# A minibinder against a Bacillus DinB family protein

This site on a DinB family protein from Bacillus offers a binder little hydrophobic surface. A few leucine and valine side chains lie among carboxylates, an arginine and many small polar groups, spread over helices and a loop. Water already solvates such groups well, so a binder must replace the hydrogen bonds it displaces while fitting the surface closely.

Target sequence: MKDRKELLAAQFAACTNVPNWFVPLEQAVKGLNAEQAAWNDVPGANSIWSIVYHLTFWNERYLVRFNGNTPTDQVENNDVTFDVSNVDITEENWNTAVNRLMSSLLDWQDAILQADDAKLDSPVIDGEKGEWWDTIANIAIHTSYHIGQIVDIRKRQGSWNQQ

Starting binder, 70 residues: SPVDLSSEEASRVLRLARRVSRALRDEAAIDQDPETRERLEELADRISNATYEVRRTGKGMEELLRLIFP

Here is the predicted structure of the unmutated complex.
């Protein structure tokens, strides 16, 4: 059995760019243009772009904490993490959004592989029970959950060209 | 820089670029001045996009180097 940091890093790789039981993010967004990414099925539904923004927000926020820092902006509620209404719908902005999410997942893999057991057993927030090894696993699960939504949205809009 | 860098040299530059971009985003996350946060995020975006272009096309290494070694 490989150690747990190798297991966790493999879960992130499965979410990023290593095909396994589900298509990774790289494949899930491949070939999308900005208009397809911004498409809403019905009023109030999340677009693929809003899901990419949301994943980036949480992946990076936890990575900042894992690197020993405390983010300074306040999170009013989870709904604001899907809000891309102020972003111009352009190919450049869409590509920037995808590149940023991909980088966060790759940086998570690097951070996991550099961690020792003491770090993985440490609390996410000092004095609270949640430990990093378990939180990291949940970040991977959360990413895979939303990749499934991305693929489903593409199927509904007619842009899913499977591998 | 020429597009003719060895594959090993190019890989090292691309890894460095990702580390620089991450450091800028981490700094933005803790900076309380909104204008400074915006500038850091914009530079990180430019580095990430330049890195992607080098990976996709093999071109643009000179621009990437200028961004990470100003």
């Amino acid at each position: 059995m490989k150690d747990r940091k190798e297991l966790l890093a493999a879960q992130f790789a499965a979410c990023t760019n290593v095909p396994n039981w589900f298509v990774p993010l790289e494949q899930a967004v491949k070939g999308l243009n900005a208009e397809q990414a911004a498409w809403n099925d019905v009023p109030g539904a999340n677009s693929i772009w809003s899901i990419v923004y949301h994943l980036t927000f949480w992946n990076e926020r936890y990575l900042v904490r894992f690197n020993g820092n405390t983010p300074t902006d306040q999170v009013e509620n989870n709904d604001v993490t899907f809000d891309v209404s102020n972003v111009d719908i352009t190919e450049e902005n869409w590509n920037t959004a995808v590149n940023r999410l991909m980088s966060s997942l790759l940086d998570w893999q690097d951070a996991i592989l550099q961690a020792d057991d003491a770090k993985l057993d440490s609390p996410v927030i000092d004095g609270e029970k949640g430990e990093w090894w378990d939180t990291i696993a949940n970040i991977a699960i959360h990413t895979s959950y939303h990749i499934g939504q991305i693929v489903d949205i593409r199927k509904r809009q007619g842009s899913w060209n499977q591998q | 820089s020429p597009v003719d860098l060895s594959s090993e040299e190019a890989s090292r530059v691309l890894r460095l670029a990702r580390r620089v971009s991450r450091a800028l985003r981490d700094e933005a996350a803790i900076d309380q001045d909104p204008e400074t946060r915006e500038r850091l995020e914009e530079l990180a975006d430019r580095i990430s996009n330049a890195t992607y272009e080098v990976r996709r096309t093999g071109k643009g290494m000179e621009e990437l180097l200028r961004l990470i070694f100003p």

All structures and binding outcomes described here come from computation, not measurement.

In the starting model, the binder's first helix presents Arg18, Arg22 and Arg25 to an acidic patch formed by target Glu60, Asp107 and Asp110. Its second helix lies against target Thr96, Asn99 and Arg100, and the turn between them meets the target loop around Thr72. Every mutation is in the binder. Each variant is made from, and compared with, the best design so far, called the reference.

## The second helix and target Asn99

The first variant carries Pro2 to Ser and Asn49 to Asp, and its predicted affinity about matches the reference. Binder position 2 lies in a loop and has no lasting contact with the target in either form. On the second helix, Asp49 does what Asn49 does, hydrogen bonding to target Thr96 and Asn99 and resting against Thr96. Both side chains can accept hydrogen bonds, which may explain the tolerance. The starting design remains the reference.

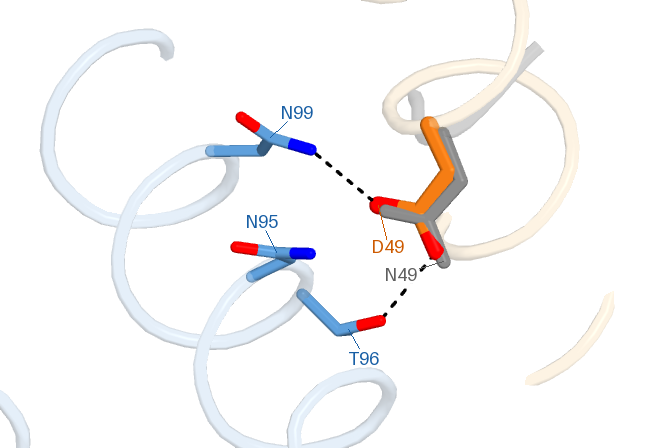
Asn49 to Asp, with the old side chain in gray, the new one in orange, and target Asn95, Thr96 and Asn99 in blue. Here and below, any dashes link polar atoms that lie close in one sampled model; some don't hold up in repeat predictions, and the text doesn't count them.

The form with Ser48 to Ile and Asn49 to Asp is predicted to grip the target more tightly. Ser48 only grazes target Asn99 and Ser103, whereas Ile48 packs against both, and the contacts at position 49 are unchanged. Since the previous Asp49 variant is about neutral, isoleucine is the likelier source of the gain, perhaps by filling space that serine leaves open. Both mutations are carried forward in the new reference.

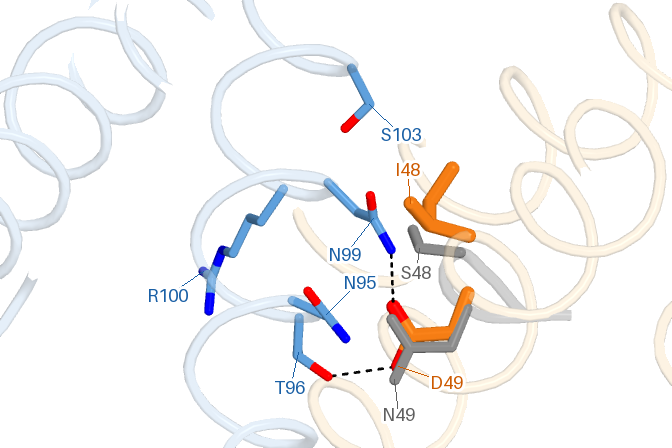
Ser48 to Ile and Asn49 to Asp beside target Thr96, Asn99, Arg100 and Ser103.

## Around target Arg100

By the model's reckoning, the variant with Arg18 to Asn, Ala29 to His and Glu41 to Tyr is a far weaker binder than the reference. In the reference, binder Arg18 forms salt bridges with target Asp107 and Asp110, Ala29 sits against target Val64, and Glu41 pairs with target Arg100. The variant cannot be placed reliably on the target. Lost charge pairs and crowding at position 29 are both plausible causes.

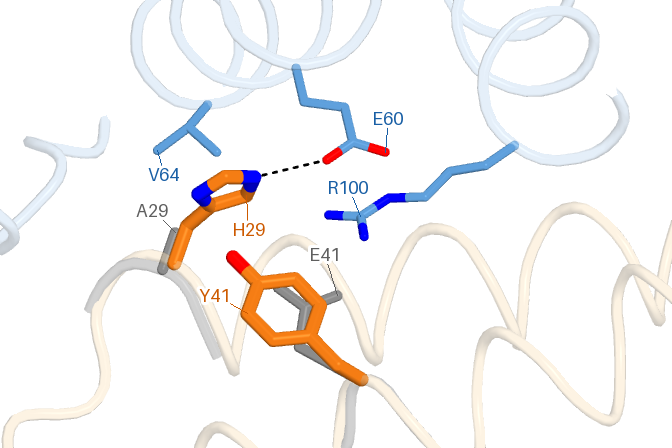
Ala29 to His and Glu41 to Tyr with target Glu60, Val64 and Arg100.

With Leu40 to Ala and Glu41 to Arg, computed binding deteriorates versus the reference. Binder position 40 makes no persistent target contact before or after. Reversing the charge at position 41 exchanges a salt bridge to target Arg100 for one to target Asp73. Arg100 may be the more useful partner, although shortening Leu40 could also loosen the binder's own packing.

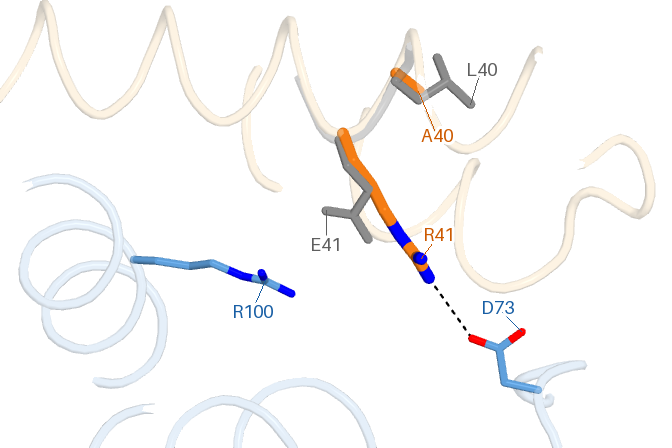
Leu40 to Ala and Glu41 to Arg with target Asp73 and Arg100.

As a variant of the reference, the combination of Arg25 to Trp, Gln32 to Tyr and Arg37 to Trp is expected to be a much weaker binder. Binder Arg25 bridges to target Glu60 and lies against target Arg100 despite their like charges, while Gln32 and Arg37 merely brush target Thr72. No dependable bound structure emerges with the aromatic replacements, which add bulk and cannot reproduce the salt bridge.

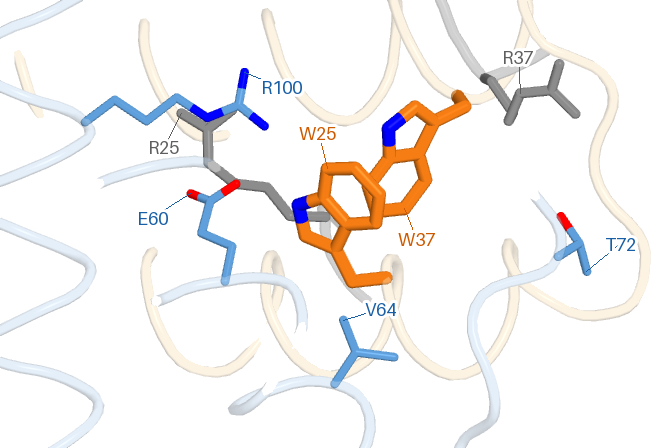
Arg25 to Trp and Arg37 to Trp, overlaid on the reference pose, with target Glu60, Val64, Thr72 and Arg100.

## The first helix and the acidic patch

Mutating Arg22 to Ser and Ile48 to Met greatly decreases predicted affinity. Binder Arg22 spans target Glu60 and Asp107, forming salt bridges with both while lying along target Leu63. Serine has neither that reach nor that charge, and flexible methionine may fit less snugly than Ile48. The variant's placement is uncertain, so both explanations are inferences.

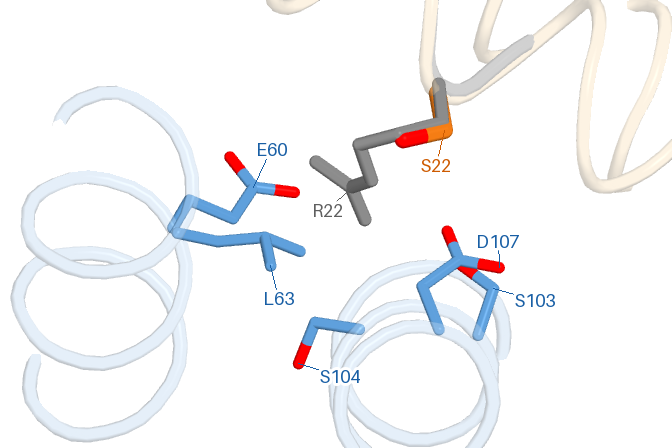
Arg22 to Ser, overlaid on the reference pose, with target Glu60, Leu63 and Asp107.

The form with Arg18 to Gln and Asp26 to Arg is modelled as gripping the target far less tightly. Glutamine stays polar but removes the charge that binder Arg18 offers target Asp107 and Asp110. Further along the helix, a long cation replaces the short Asp26, which hydrogen bonds to target Asn67. The model finds no convincing binding mode, and either change could be responsible.

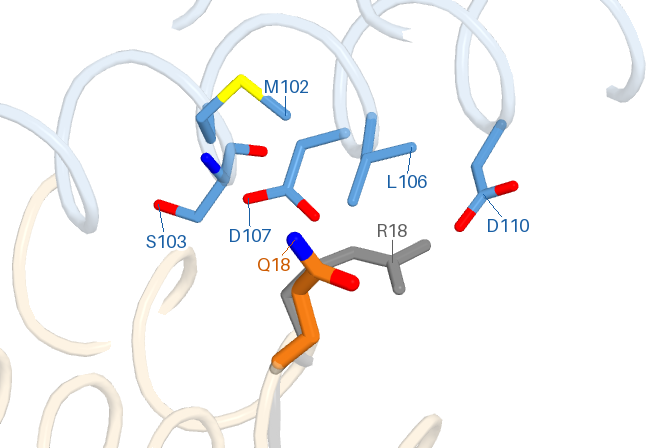
Arg18 to Gln, overlaid on the reference pose, with target Ser103, Leu106, Asp107 and Asp110.

The model rates the variant with Arg18 to Tyr, Arg22 to Phe and Asp26 to Gln a much weaker binder than the reference. Rings might in principle cover target Leu106 and Leu63, as the arginines do, but they cannot form salt bridges with the surrounding carboxylates. The complex is poorly defined, consistent with this patch needing charge as well as packing.

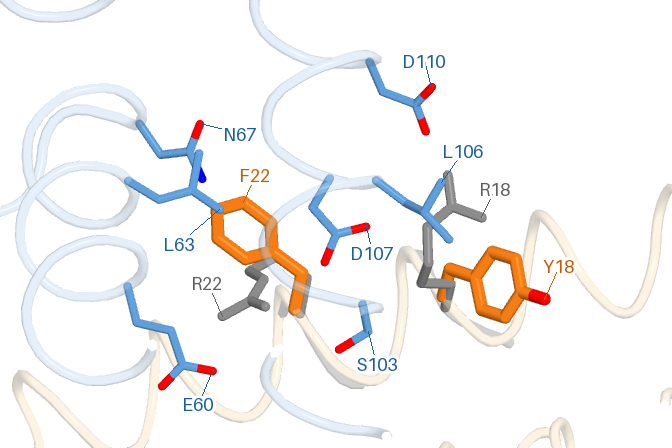
Arg18 to Tyr and Arg22 to Phe, overlaid on the reference pose, with target Glu60, Leu63, Leu106, Asp107 and Asp110.

## The flanks at target Asn67 and Asn99

With Asp26 to Phe and Tyr52 to Gln, predicted binding deteriorates sharply. Phenylalanine cannot keep the hydrogen bond from binder Asp26 to target Asn67, and glutamine lacks the broad ring that binder Tyr52 lays against target Asn99. Both helices thus give up a contacting side chain, and there is no trustworthy pose to show which matters more.

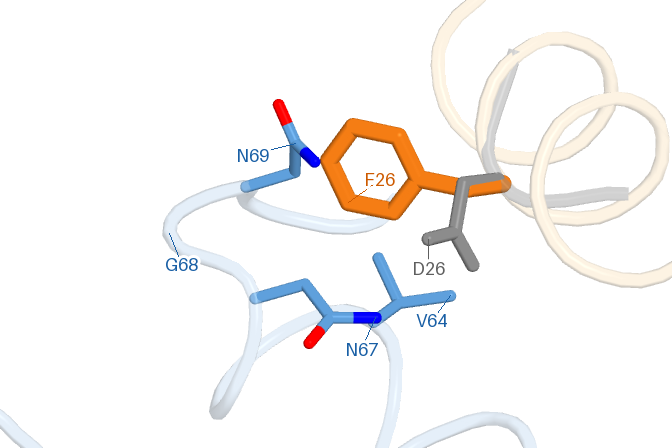
Asp26 to Phe, overlaid on the reference pose, with target Val64, Asn67, Gly68 and Asn69.

Applied to the reference, Glu41 to Arg and Tyr52 to Arg give a far weaker predicted binder. The mutations remove the partner of target Arg100 and the ring on target Asn99, leaving the bound arrangement unresolved. Both variants containing Arg41 fare worse, suggesting that positive charge is unwelcome near Arg100, though neither tests it alone.

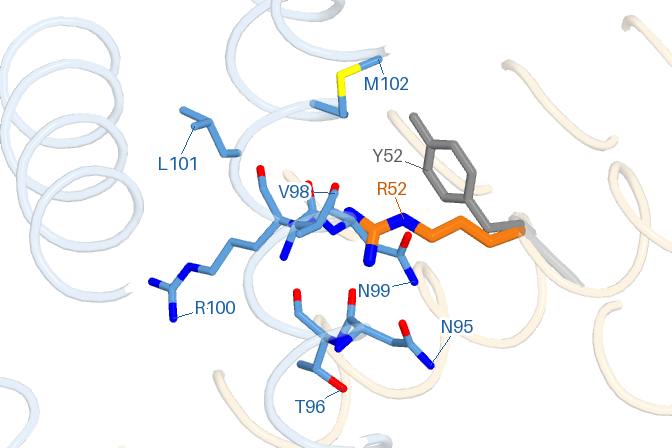
Tyr52 to Arg, overlaid on the reference pose, with target Asn95, Asn99, Arg100 and Met102.

## From the helices to the target loop

The variant with Arg25 to His and Gln32 to Tyr has much lower computed affinity than the reference. Binder His25 stays against target Arg100 and hydrogen bonds to it, but the salt bridge to target Glu60 is gone. Tyr32 packs against target Thr72, which Gln32 hardly reaches, and binder Tyr52 gains contact with target Met102. Meanwhile, binder Arg18 and Ala29 lose their packing on target Asp107 and Val64, respectively. The added contacts apparently cannot make up for the losses along the first helix.

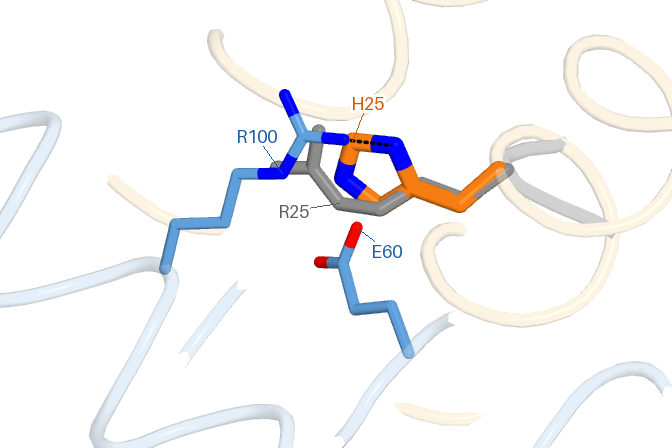
Arg25 to His with target Glu60 and Arg100.

The form with Arg18 to Leu and Ile30 to Glu is expected to hold the target much less tightly. Leucine might preserve some packing on target Leu106 but offers no charge to target Asp107 and Asp110. Glutamate introduces an acid where binder Ile30 rests on target Asn69. No reliable pose results, as with every other variant replacing Arg18.

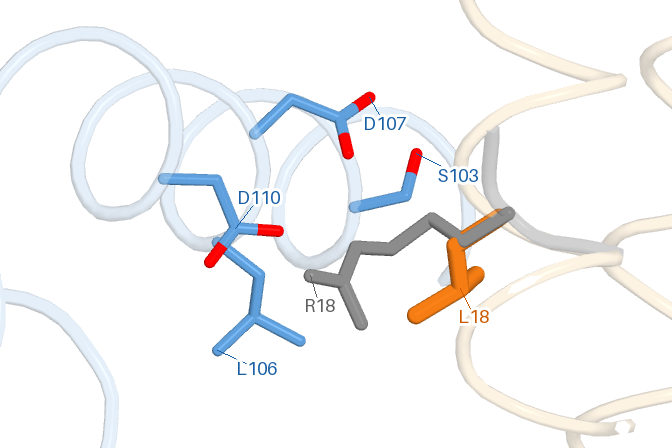
Arg18 to Leu, overlaid on the reference pose, with target Ser103, Leu106, Asp107 and Asp110.

By the model's estimate, the variant with Arg22 to Phe, Ile30 to Val and Ile48 to Leu binds far more weakly. Its contacts cannot be assigned with confidence. The isoleucine replacements, facing target Asn69 and Asn99, are chemically mild, so suspicion falls on the loss of salt bridges to target Glu60 and Asp107. Altered branching at binder position 48 could still contribute.

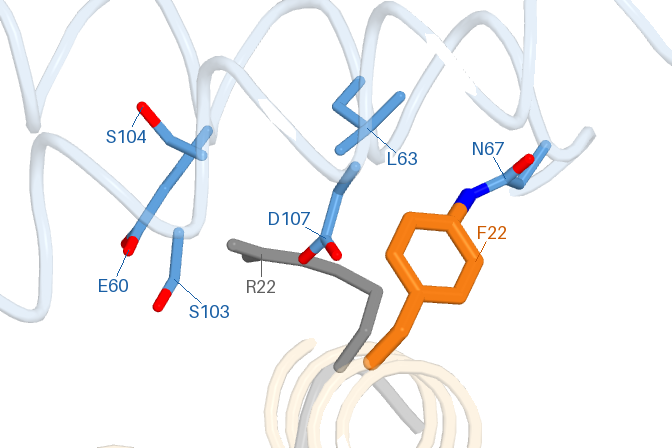
Arg22 to Phe with target Glu60, Leu63, Asn67 and Asp107.

With Gln32 to Glu, Ile48 to Ser and Tyr52 to Leu, modelled binding falls far below the reference. Serine gives up the bulk that binder Ile48 sets against target Asn99 and Ser103, and leucine removes the neighbouring ring. Glu32 adds charge near target Thr72. Thinner packing around Asn99 is a reasonable explanation, but the model settles on no clear complex that could confirm it.

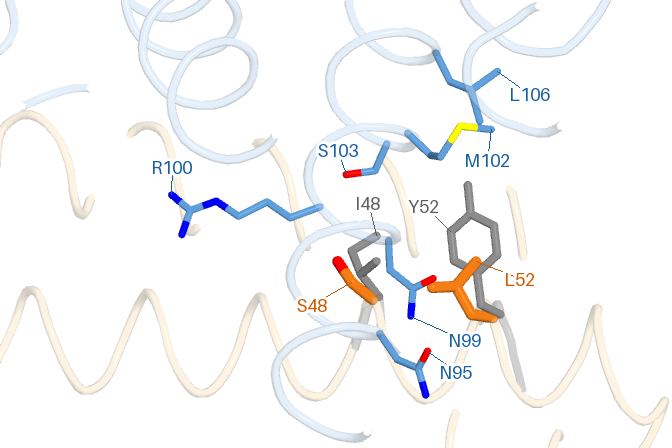
Ile48 to Ser and Tyr52 to Leu, overlaid on the reference pose, with target Asn99, Met102 and Ser103.

As a variant of the reference, the combination of Ser21 to Ala, Ile30 to Thr and Glu41 to Asn is predicted to be a stronger binder. Binder position 21 has no consistent target contact in either form, and Thr30 rests on target Asn69 as Ile30 does. Asn41 engages target Arg100 through a hydrogen bond in place of the salt bridge. These contacts do not readily explain the gain. Alanine may stabilize the first helix and threonine may suit the polar loop, but no mutation is isolated. All three enter the new reference.

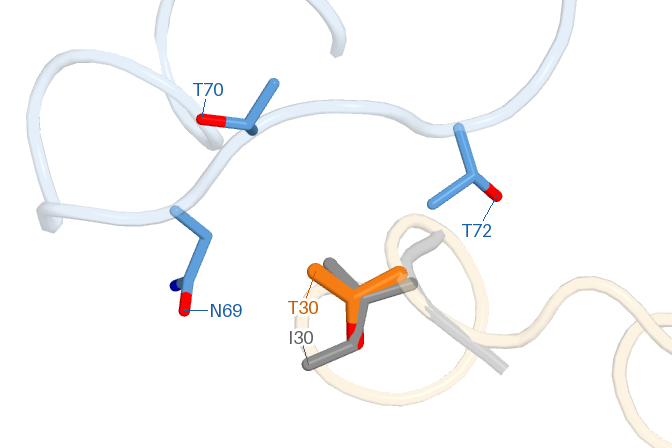
Ile30 to Thr with target Asn69, Thr70 and Thr72.

Mutating Thr30 to Glu, Ile48 to Ala and Asp49 to Ser greatly decreases predicted affinity relative to this reference. Binder Glu30 keeps contact with target Asn69, packs against target Thr70 and hydrogen bonds to its backbone, and adds a backbone hydrogen bond to target Thr72. On the second helix, however, Ala48 only skims target Asn99, and Ser49 loses the hydrogen bonds to target Thr96 and Asn99. Those losses probably outweigh the extra loop contacts, although Glu30 may carry a cost of its own.

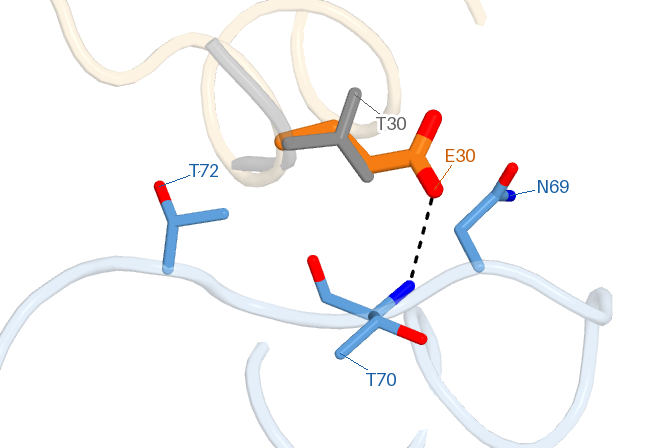
Thr30 to Glu with target Asn69, Thr70 and Thr72.

The form with Arg22 to Leu and Asp45 to Ser is computed to grip the target far less tightly. Leucine could meet target Leu63 but cannot pair with target Glu60 or Asp107, and serine shortens the side chain that rests on target Thr96. The variant has no well-defined position on the target, in keeping with the others that replace binder Arg22.

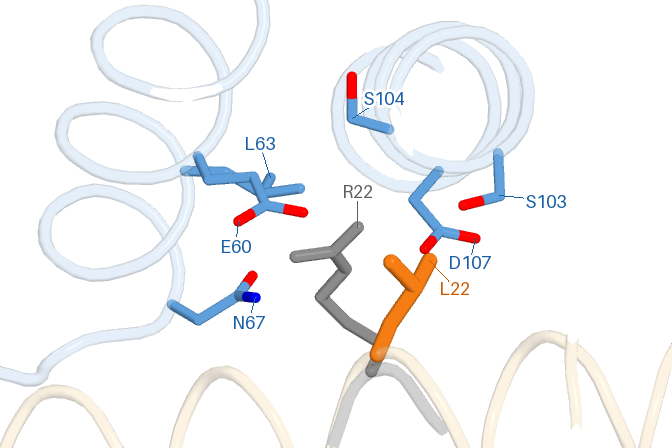
Arg22 to Leu, overlaid on the reference pose, with target Glu60, Leu63 and Asp107.

## The whole interface

The best design carries Ser21 to Ala, Ile30 to Thr, Glu41 to Asn, Ser48 to Ile and Asn49 to Asp. It is predicted to bind far better than the starting design, and its interface is modelled with confidence.

Its sequence: SPVDLSSEEASRVLRLARRVARALRDEAATDQDPETRERLNELADRIIDATYEVRRTGKGMEELLRLIFP

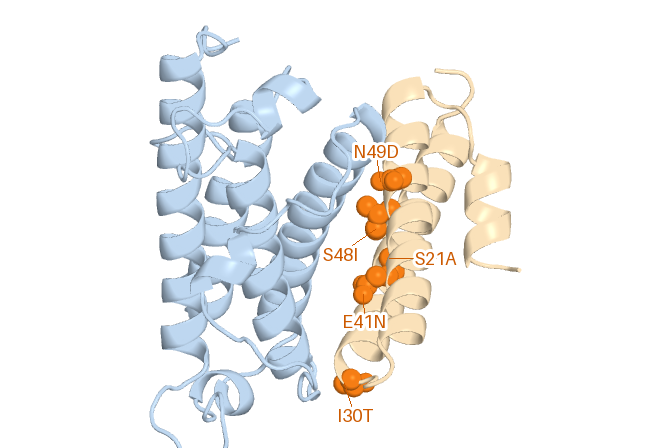
The final complex, with the target in pale blue, the binder in pale orange, and side chains that differ from the start as orange spheres.

The predictions favor long, positive side chains along the binder's first helix: Arg18 for target Asp107 and Asp110, Arg22 between target Glu60 and Asp107, and Arg25 for target Glu60. Every variant replacing one of them, whether with a polar, aliphatic or aromatic residue, fares far worse, though always alongside other mutations. Toward the turn, the favored design keeps Asp26 as a short hydrogen-bond partner for target Asn67, a small Ala29 against target Val64 with its backbone bonded to target Thr72, and Thr30 on target Asn69.

On the binder's second helix, the predictions favor branched hydrophobic bulk at Ile48 against target Asn99 and Ser103, Asp or Asn at position 49 to hydrogen bond with target Thr96 and Asn99, and the Tyr52 ring on Asn99. Position 41 appears best served by a partner for target Arg100, and neutral asparagine suffices. They disfavor arginine at that position, smaller side chains facing Asn99, and extra loop contacts gained at the expense of either helix.